# A nanobody against the helical face of MntR

The surface covered here is a mostly helical face of MntR, the manganese transport regulator from Ruminococcus. It runs from a helix near the N-terminus, across the middle of the chain, to a helix near the C-terminus, and mixes charged side chains with small polar and hydrophobic ones.

Target sequence: MKLCAGQYKYLLTVYELSKTLKTVRSVDIANSLSVTRPSVSKMLKCMARLELIEPEYATSVIMTDLGKETAKNLSVNFNTINTFFTEILKLDEHSAHEQSILFLASFPETTVEKLSAITRNTIKKRHKKAHENNT

Starting nanobody (VHH): EVQLVESGGGLVQPGGSLRLSCAASGYDIILGKMGWYRQAPGKGREFVAAIKRVGRIKYADSVKGRFTISRDNSKNTVYLQMNSLRAEDTAVYYCAAESVFLRTLAYWGQGTQVTVSS

In silico complex, binder last:
């Protein structure tokens, strides 16, 4: 399922918050994203319509199995692509965060996978070099 | 889903050494930021050491030169070698990891006790 950048951003926010909070509420999402409550409500309605979250989201935001699986795959790709933007391209954290979501939404999974492989190899080489300098 | 398990704590005399381990599961330490924090009785939790994705390291001033953070990527494990231990190093030591997306310290271990006493 291909989503827009805004939908990916919200889905990942719910996914990551659910790992640390017993109950994810719209206020938690609004605080995490620094957005208004009406903006959160609009996006939650969209995500419920896409069957990524349960329809009773007013009291707590609960991901469906489809939502969890989609978010899990995105989370792995986000972490790798974010590393590319921060550690290889040297973008500031805010720009790298926003551009990682945009990249995931805009490019085919095969392109994401190839860039991820390059990124992991580059980081592995840098880590080995940093270890040698510190020992 | 994410679990951090500390080990290696114990009782040691002043001037002694201990090595703490933090085994991670569900979290790829190569791509993450991980660190050690400690909490003495009646005090807040304080930063000890951190290691970033490229191997960049930071230490608290109070432990610089005595403690060494490292990692073994094949075991997905982070270590804290503590040398020249002092009574003021007595604390529960916690391993922590950042949620990259949320940019917060989201994952914590249960802690391991280090006691420095003669």
């Amino acid at each position: 399922m291909k989503l827009c950048a805004g939908q990916y951003k919200y889905l990942l926010t719910v996914y990551e918050l659910s790992k640390t909070l017993k109950t994810v509420r719209s206020v938690d999402i609004a605080n995490s994203l620094s957005v208004t409550r009406p903006s959160v409500s609009k996006m939650l309605k969209c995500m419920a319509r896409l069957e990524l979250i349960e329809p009773e989201y007013a009291t707590s935001v609960i991901m469906t199995d489809l939502g969890k699986e989609t978010a899990k795959n995105l989370s792995v790709n986000f972490n790798t692509i974010n590393t590319f933007f921060t550690e290889i391209l040297k973008l500031d954290e805010h720009s790298a965060h926003e551009q990682s979501i945009l990249f995931l939404a805009s490019f085919p999974e095969t392109t994401v996978e190839k860039l991820s492989a390059i990124t992991r190899n580059t980081i592995k080489k840098r880590h080995k070099k940093a270890h040698e300098n510190n020992t | 889903e994410v679990q951090l398990v500390e080990s290696g704590g114990g009782l040691v005399q002043p001037g002694g050494s201990l090595r703490l381990s933090c085994a991670a599961s569900g979290y790829d330490i190569i791509l993450g930021k991980m660190g050690w924090y400690r909490q003495a009785p009646g005090k807040g939790r304080e930063f000890v050491a951190a290691i970033k994705r490229v191997g960049r390291i930071k230490y608290a001033d109070s432990v610089k030169g005595r403690f060494t953070i490292s990692r073994d990527n094949s075991k997905n494990t982070v270590y804290l070698q503590m040398n020249s231990l002092r009574a003021e190093d007595t604390a529960v030591y916690y391993c922590a990891a950042e949620s990259v997306f949320l940019r917060t310290l989201a994952y914590w271990g249960q802690g391991t006790q280090v006691t420095v006493s003669s």

Residues are numbered sequentially along each chain, not by an antibody scheme. All structures and binding outcomes here are computational predictions, and none comes from an assay.

At the start, the binder's CDR3 lies against the target's Leu12, Glu16, Phe78 and His97. CDR1 meets the target's Thr80, Thr83 and Arg120, and CDR2 reaches its Thr83, Glu87 and Arg126. Each mutant is made from the running best and compared with it.

## CDR3 against Glu16 and His97

L102Y may render the binder far less potent at binding the target than the starting design. The binder's Leu102 packs on the target's Glu16, whereas the tyrosine mutant has no reliable modeled pose. Since this is the only substitution, a large ring with a hydroxyl probably suits this site poorly.

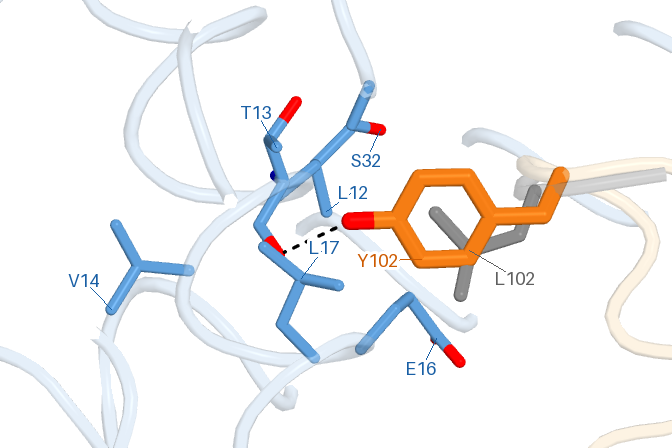
L102Y near the target's Glu16 and Leu17, with the old side chain gray, the new one orange and target residues blue. In every panel, a dashed line is a polar contact in that particular model; the text goes by what most predictions agree on, which may be fewer bonds.

Carrying V54N, F101S and R103N, the binder is predicted to be severely impaired in binding. Its Phe101 lies across the target's Leu12, Phe78, His97 and their neighbors, Val54 packs on Glu87 and Arg126, and Arg103 only grazes the surface. The mutant cannot be placed with confidence. Replacing nonpolar packing with small polar groups is a plausible cause, though no substitution is isolated.

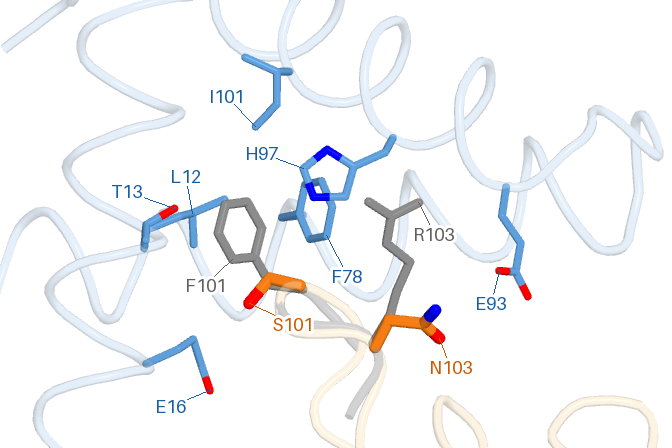
F101S and R103N with the target's Leu12, Phe78, Glu93 and His97.

Computationally, the binder carrying I30L, R56D, V100K and F101V binds favorably compared with the start, and it becomes the running best. Its Leu30 packs on the target's Ile123, Lys124 and His127, where isoleucine made only glancing contact. Val101 covers less than phenylalanine but keeps the target's Leu12, Glu16 and Phe78, plus a backbone hydrogen bond to His97. Lys100 stays on the target's Asn82, and position 56 makes no steady contact before or after. The binder's Arg103 gains a hydrogen bond to the target's His94, while its Arg53 trades hydrogen bonds to Asn82 and Thr83 for contact with Glu87. Better seating at both ends may explain the gain, but the credit is shared.

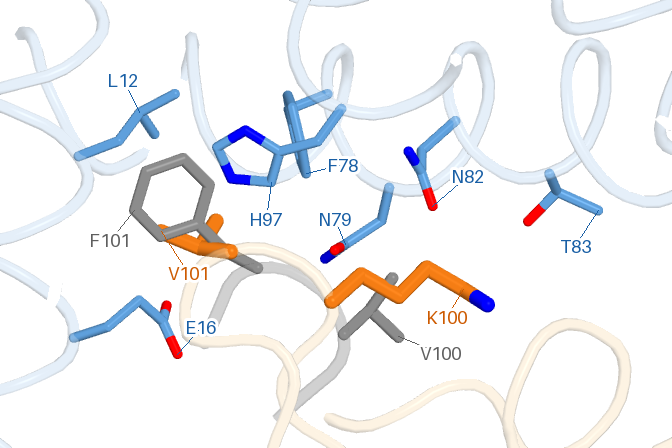
F101V and V100K with the target's Leu12, Phe78, Asn82 and His97.

## CDR2 at Glu87 and the flanking loops

Predicted binding after L30T, R53K, K100Q and R103Y deteriorates sharply, and no convincing pose emerges. The substitutions shorten the binder's Leu30 against the target's Ile123, alter the side chain paired with Glu87, and remove the positive charges beside Asn82 and His94. Any of these could matter.

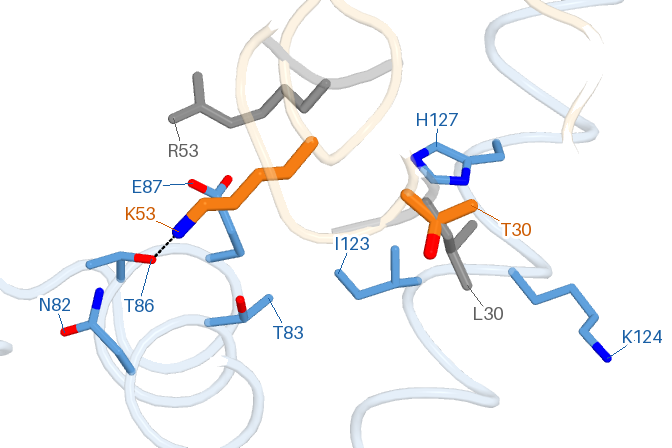
R53K and L30T with the target's Glu87, Ile123, Lys124 and His127.

When R53A, V54T, G55P and V101A are modeled, the complex is essentially unaffected, and the running best stays. The binder's Ala53 gives up the salt bridge to the target's Glu87 and packs on Ile123. Its Lys52 takes over that bridge and Thr54 adds a hydrogen bond to Glu87, which may compensate. Pro55 only brushes the target. Ala101 keeps valine's packing partners and backbone hydrogen bond, suggesting that this site needs little bulk.

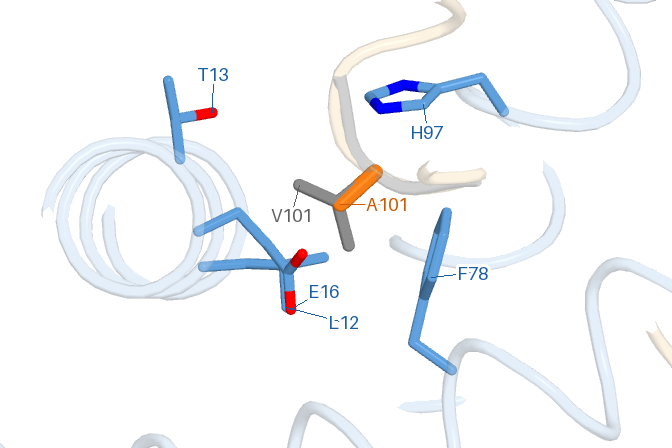
V101A with the target's Leu12, Glu16, Phe78 and His97.

The prediction for D28R, S99Y, L102I and R103W is a major setback, with no trustworthy pose. The binder's Asp28 forms a salt bridge with the target's Arg120, so arginine here would face a like charge. Aromatic rings also replace the binder's hydrogen bond partners for Glu16 and His94, and isoleucine reshapes its contact with Glu16 and Leu17. These liabilities cannot be separated.

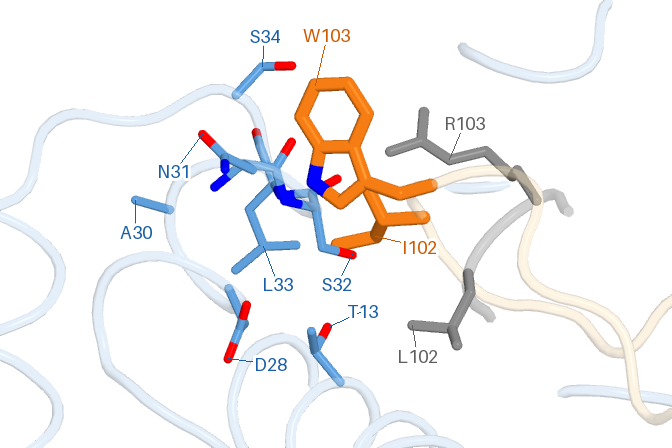
L102I and R103W, with the mutant laid onto the earlier design's pose, near the target's Thr13, Asn31, Ser32 and Leu33.

L31M, S99R and L102P may render the binder much less potent at binding the target. Its Leu31 rests on the target's Thr80 and Thr83, Ser99 hydrogen bonds to Glu16, and Leu102 packs on Glu16 and Leu17. The mutant has no dependable placement. Arginine complements glutamate in charge but may be too long for serine's place, and proline could distort CDR3.

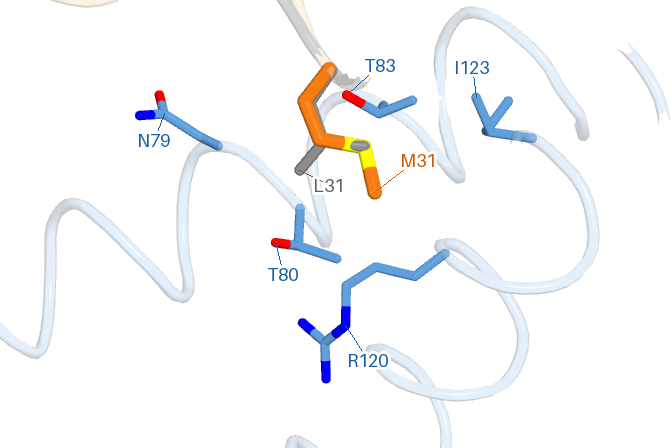
L31M with the target's Asn79, Thr80 and Thr83.

Carrying V54T, V101I, L102N and R103L, the binder is predicted to be greatly impaired, and its pose shifts. Its Ile101 reaches further, to the target's Ser75 and Asn79, and Asn102 exchanges packing on Leu17 for a hydrogen bond to Ser32. Leu103 packs near the target's His94 but cannot hydrogen bond to it, and Thr54 loses steady contact. The binder's Asp28 and Leu30 let go of the target's Arg120, Ile123 and Lys124. The local gains apparently come at the expense of CDR1.

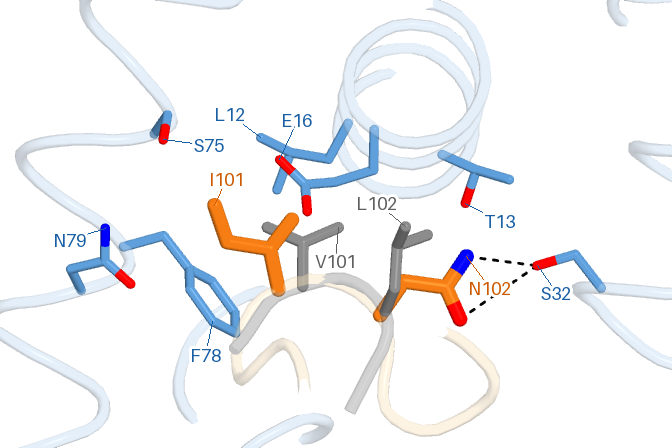
V101I and L102N with the target's Glu16, Ser32, Ser75 and Phe78.

Computationally, the binder carrying L31H, G55V, L102Y and R103Y binds very unfavorably compared with the running best, and its position is unresolved. Rings replace the binder's leucines on the target's Thr83 and Leu17 and its arginine at His94, while Gly55 had no steady contact to lose. L102Y was costly alone in the starting design and may suffice to explain this result.

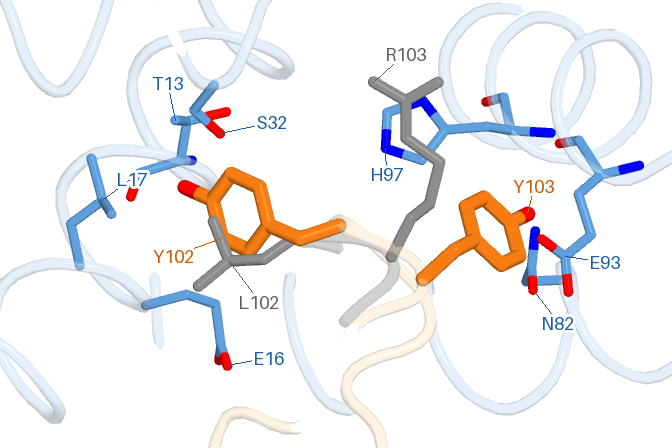
L102Y and R103Y, with the mutant laid onto the earlier design's pose, near the target's Glu16, Leu17 and His97.

## CDR1 and CDR2 around Arg120 and Ile123

Modeled binding after L31Q, R53I, V54F and K100H deteriorates. The binder's Phe54 spreads over the target's Glu87, Ile88, Thr122, Ile123 and Arg126, and His100 adds Phe78 and Asn79. However, Gln31 leaves the target's Thr80 and Thr83 for Asn79, and Ile53 packs on Thr83 and Ile123 in place of the Glu87 salt bridge. The binder's Asp28 also loses the target's Arg120. The broader packing seems not to repay these losses.

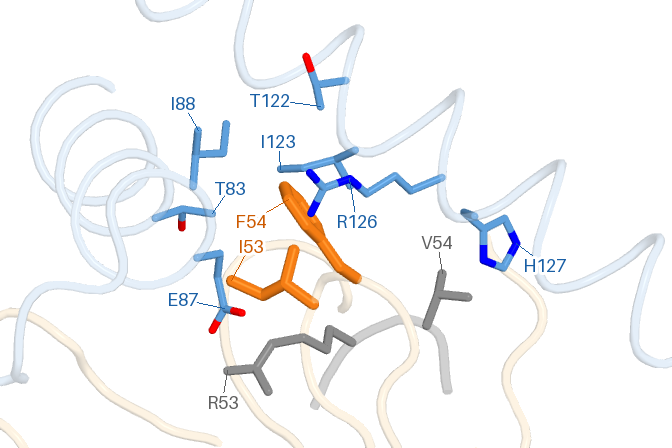
V54F and R53I with the target's Thr83, Glu87, Ile123 and Arg126.

When D28F, L30F, E98D and Y107R are modeled, the complex is strongly destabilized, leaving no credible pose. Phenylalanine cannot keep the binder's salt bridge to the target's Arg120, and a second ring may crowd Ile123 and Lys124. Arginine at binder position 107 would put positive charge by the target's Lys19, where tyrosine packs. E98D retains the negative charge near the target's Glu93.

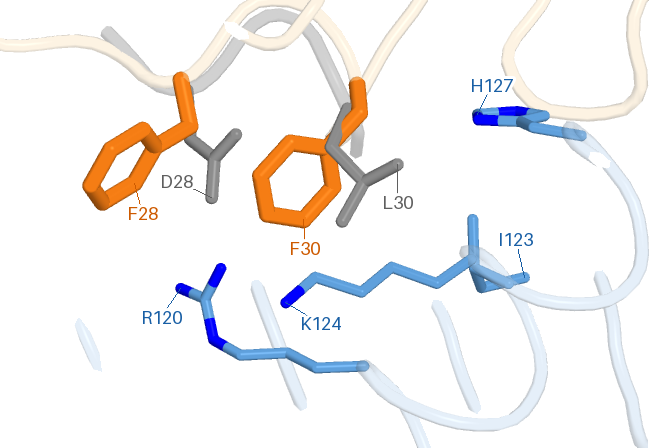
L30F and D28F, with the mutant laid onto the earlier design's pose, near the target's Arg120, Ile123 and Lys124.

The predicted result for D28E, R53P and T104R is an improvement, making this the running best. The binder's Glu28 preserves the salt bridge to the target's Arg120. Pro53 gives up arginine's bridge but packs on the target's Thr83, Glu87 and Ile123, while Arg104 only skims Leu17 and Thr20. The target's Thr83 also gains a backbone hydrogen bond from the binder's Leu31 and packing from Lys100. A compact, rigid proline may let the loops settle closer, though it is not tested alone.

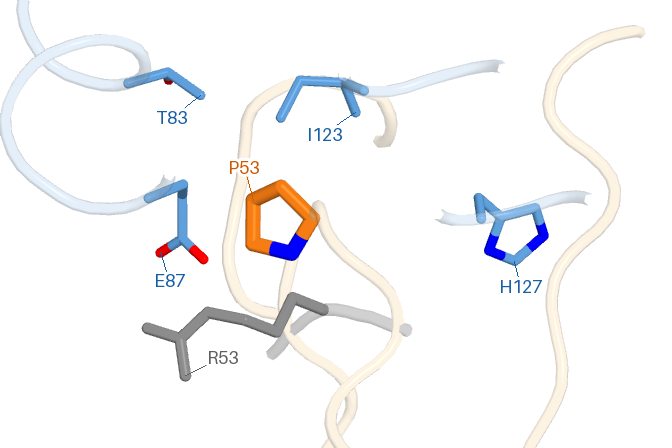
R53P with the target's Thr83, Glu87, Ile123 and His127.

## Side chains facing His94, Lys19 and Glu87

R103K may leave the binder about equally potent at binding the target, and it is not carried forward. The binder's Lys103 loses the hydrogen bond to the target's His94, stays on His97 and adds packing on Glu93. That hydrogen bond therefore looks dispensable when a long, positive side chain remains.

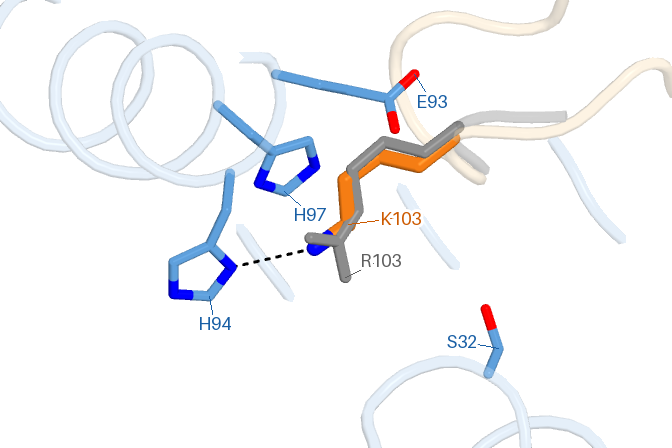
R103K with the target's Glu93, His94 and His97.

Carrying P53A, L102I and Y107D, the binder is expected to be impaired in binding. Its Ala53 exchanges proline's packing for a backbone hydrogen bond to the target's His127, while Ile102 keeps Glu16 and Leu17. Asp107 gains a salt bridge to the target's Lys19 but sets a negative charge beside Glu16, where tyrosine offered a hydrogen bond. That repulsion and the lost packing are both plausible costs.

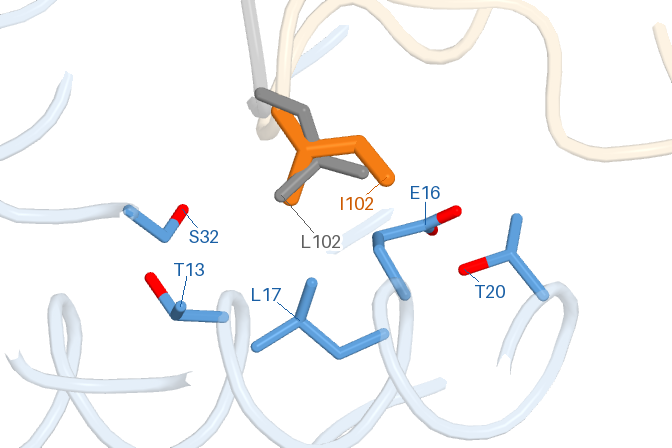
L102I with the target's Glu16, Leu17 and Thr20.

Computationally, the binder carrying K52R binds favorably compared with the running best and replaces it. Its Lys52 scarcely reaches the target's Glu87, whereas Arg52 packs on it and forms a salt bridge. The gain belongs to this substitution alone. Arginine's longer reach and broad charged tip probably restore the pairing that position 53 once supplied.

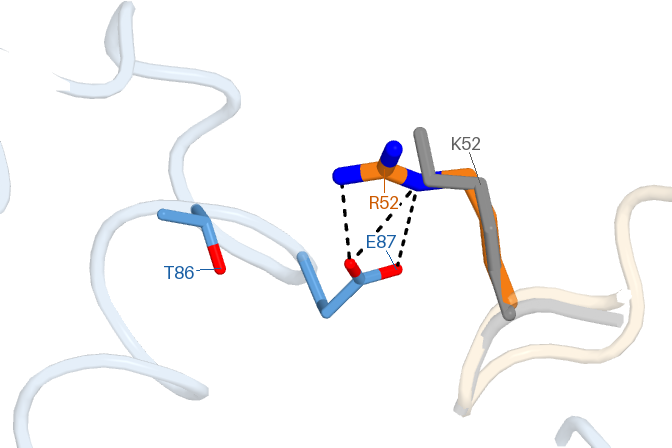
K52R with the target's Thr86 and Glu87.

## The patch at Leu12 and Phe78

Predicted binding after P53Q, K100W and V101F deteriorates markedly. The binder's Phe101 recovers its broad starting contacts, but Trp100 leaves the target's Asn82 and Thr83 and lies on Phe78 and Asn79. Gln53 loses the target's Thr83 and Ile123 while gaining a backbone hydrogen bond to His127. The binder's Leu31 loses its hydrogen bond to Thr83, and Arg52 its packing on Glu87. Adjacent large rings may prevent close seating at the center.

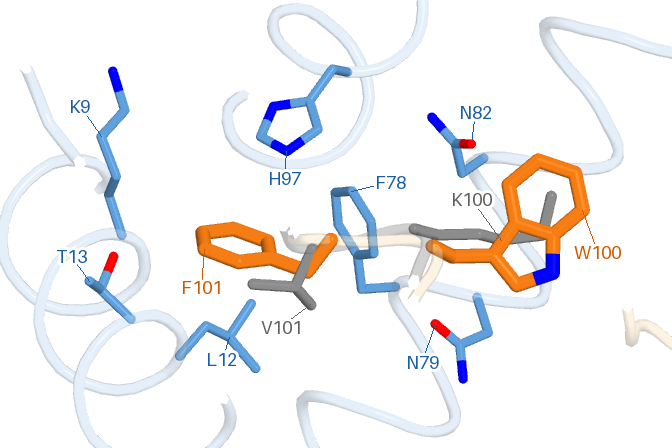
V101F and K100W with the target's Leu12, Phe78, Asn79 and His97.

When L30F, G55W, V101Q and Y107E are modeled, the complex is heavily destabilized and the pose moves. The binder's Gln101 hydrogen bonds to the target's Thr13, His97 and the backbone of Lys9, but leaves Phe78. Phe30 loses the target's Ile123, Glu107 loses the hydrogen bond to Glu16, and Trp55 picks up Ala130. The new polar contacts apparently do not offset the losses.

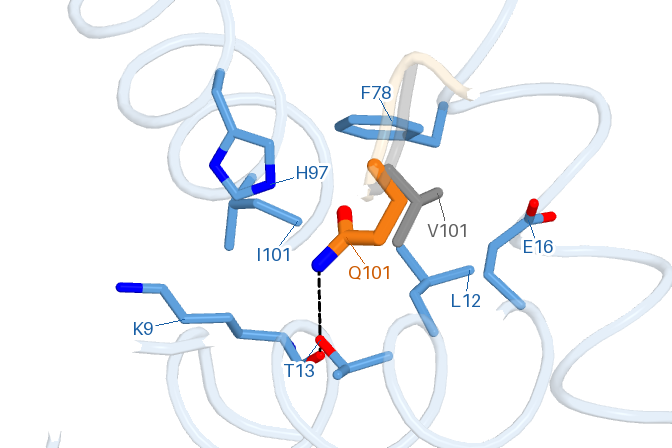
V101Q with the target's Lys9, Thr13, Phe78 and His97.

The prediction for V101R is a large setback. The binder's Arg101 keeps valine's contacts and adds hydrogen bonds to the target's Thr13 and His97, while its Leu31 loses Asn79. The contacts alone do not explain so large a drop. One possibility is the cost of burying a charge against the target's Leu12 and Phe78.

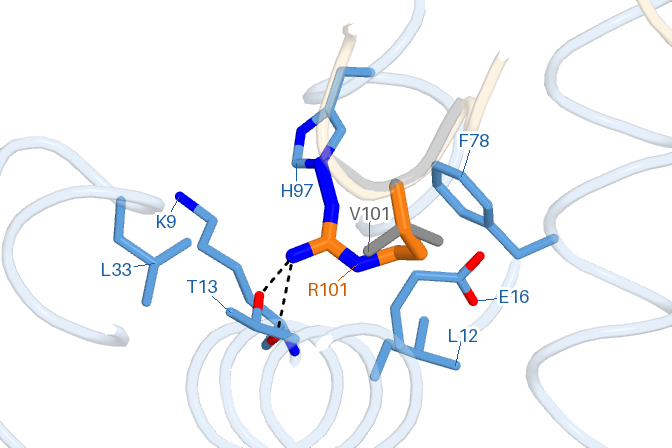
V101R with the target's Leu12, Thr13, Phe78 and His97.

## What the target wants from a binder

The best design overall is the K52R mutant, which carries D28E, I30L, K52R, R53P, R56D, V100K, F101V and T104R. It is predicted to bind far better than the start, with a confidently modeled interface.

Its sequence: EVQLVESGGGLVQPGGSLRLSCAASGYEILLGKMGWYRQAPGKGREFVAAIRPVGDIKYADSVKGRFTISRDNSKNTVYLQMNSLRAEDTAVYYCAAESKVLRRLAYWGQGTQVTVSS

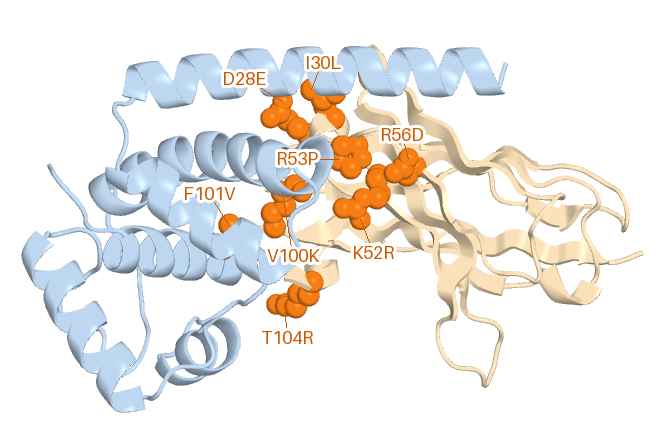
The whole final complex, with the target pale blue, the binder pale orange and side chains that differ from the start as orange spheres.

In CDR1, the predictions favor an acidic residue at binder position 28 for the target's Arg120, with leucines at 30 and 31 on Ile123 and Thr83. In CDR2, they favor arginine at 52 for the target's Glu87, beside a compact proline at 53. The binder's framework Arg71 also holds the target's His127, though it is never varied.

In CDR3, they favor a small nonpolar side chain at 101 on the target's Leu12 and Phe78, with its backbone bonded to His97. The binder's Ser99, Leu102 and Tyr107 surround the target's Glu16, Lys100 lies along Asn82 and Thr83, and either arginine or lysine serves at 103.

The clearest things to avoid are tyrosine at 102 and arginine at 101, each predicted to be very costly alone. Evidence from combined substitutions also argues against removing the acid at 28, adding rings at 30, 100 or 103, and placing a charge at 107. In these models, extra contacts at one site tend not to pay when CDR1 loosens its hold.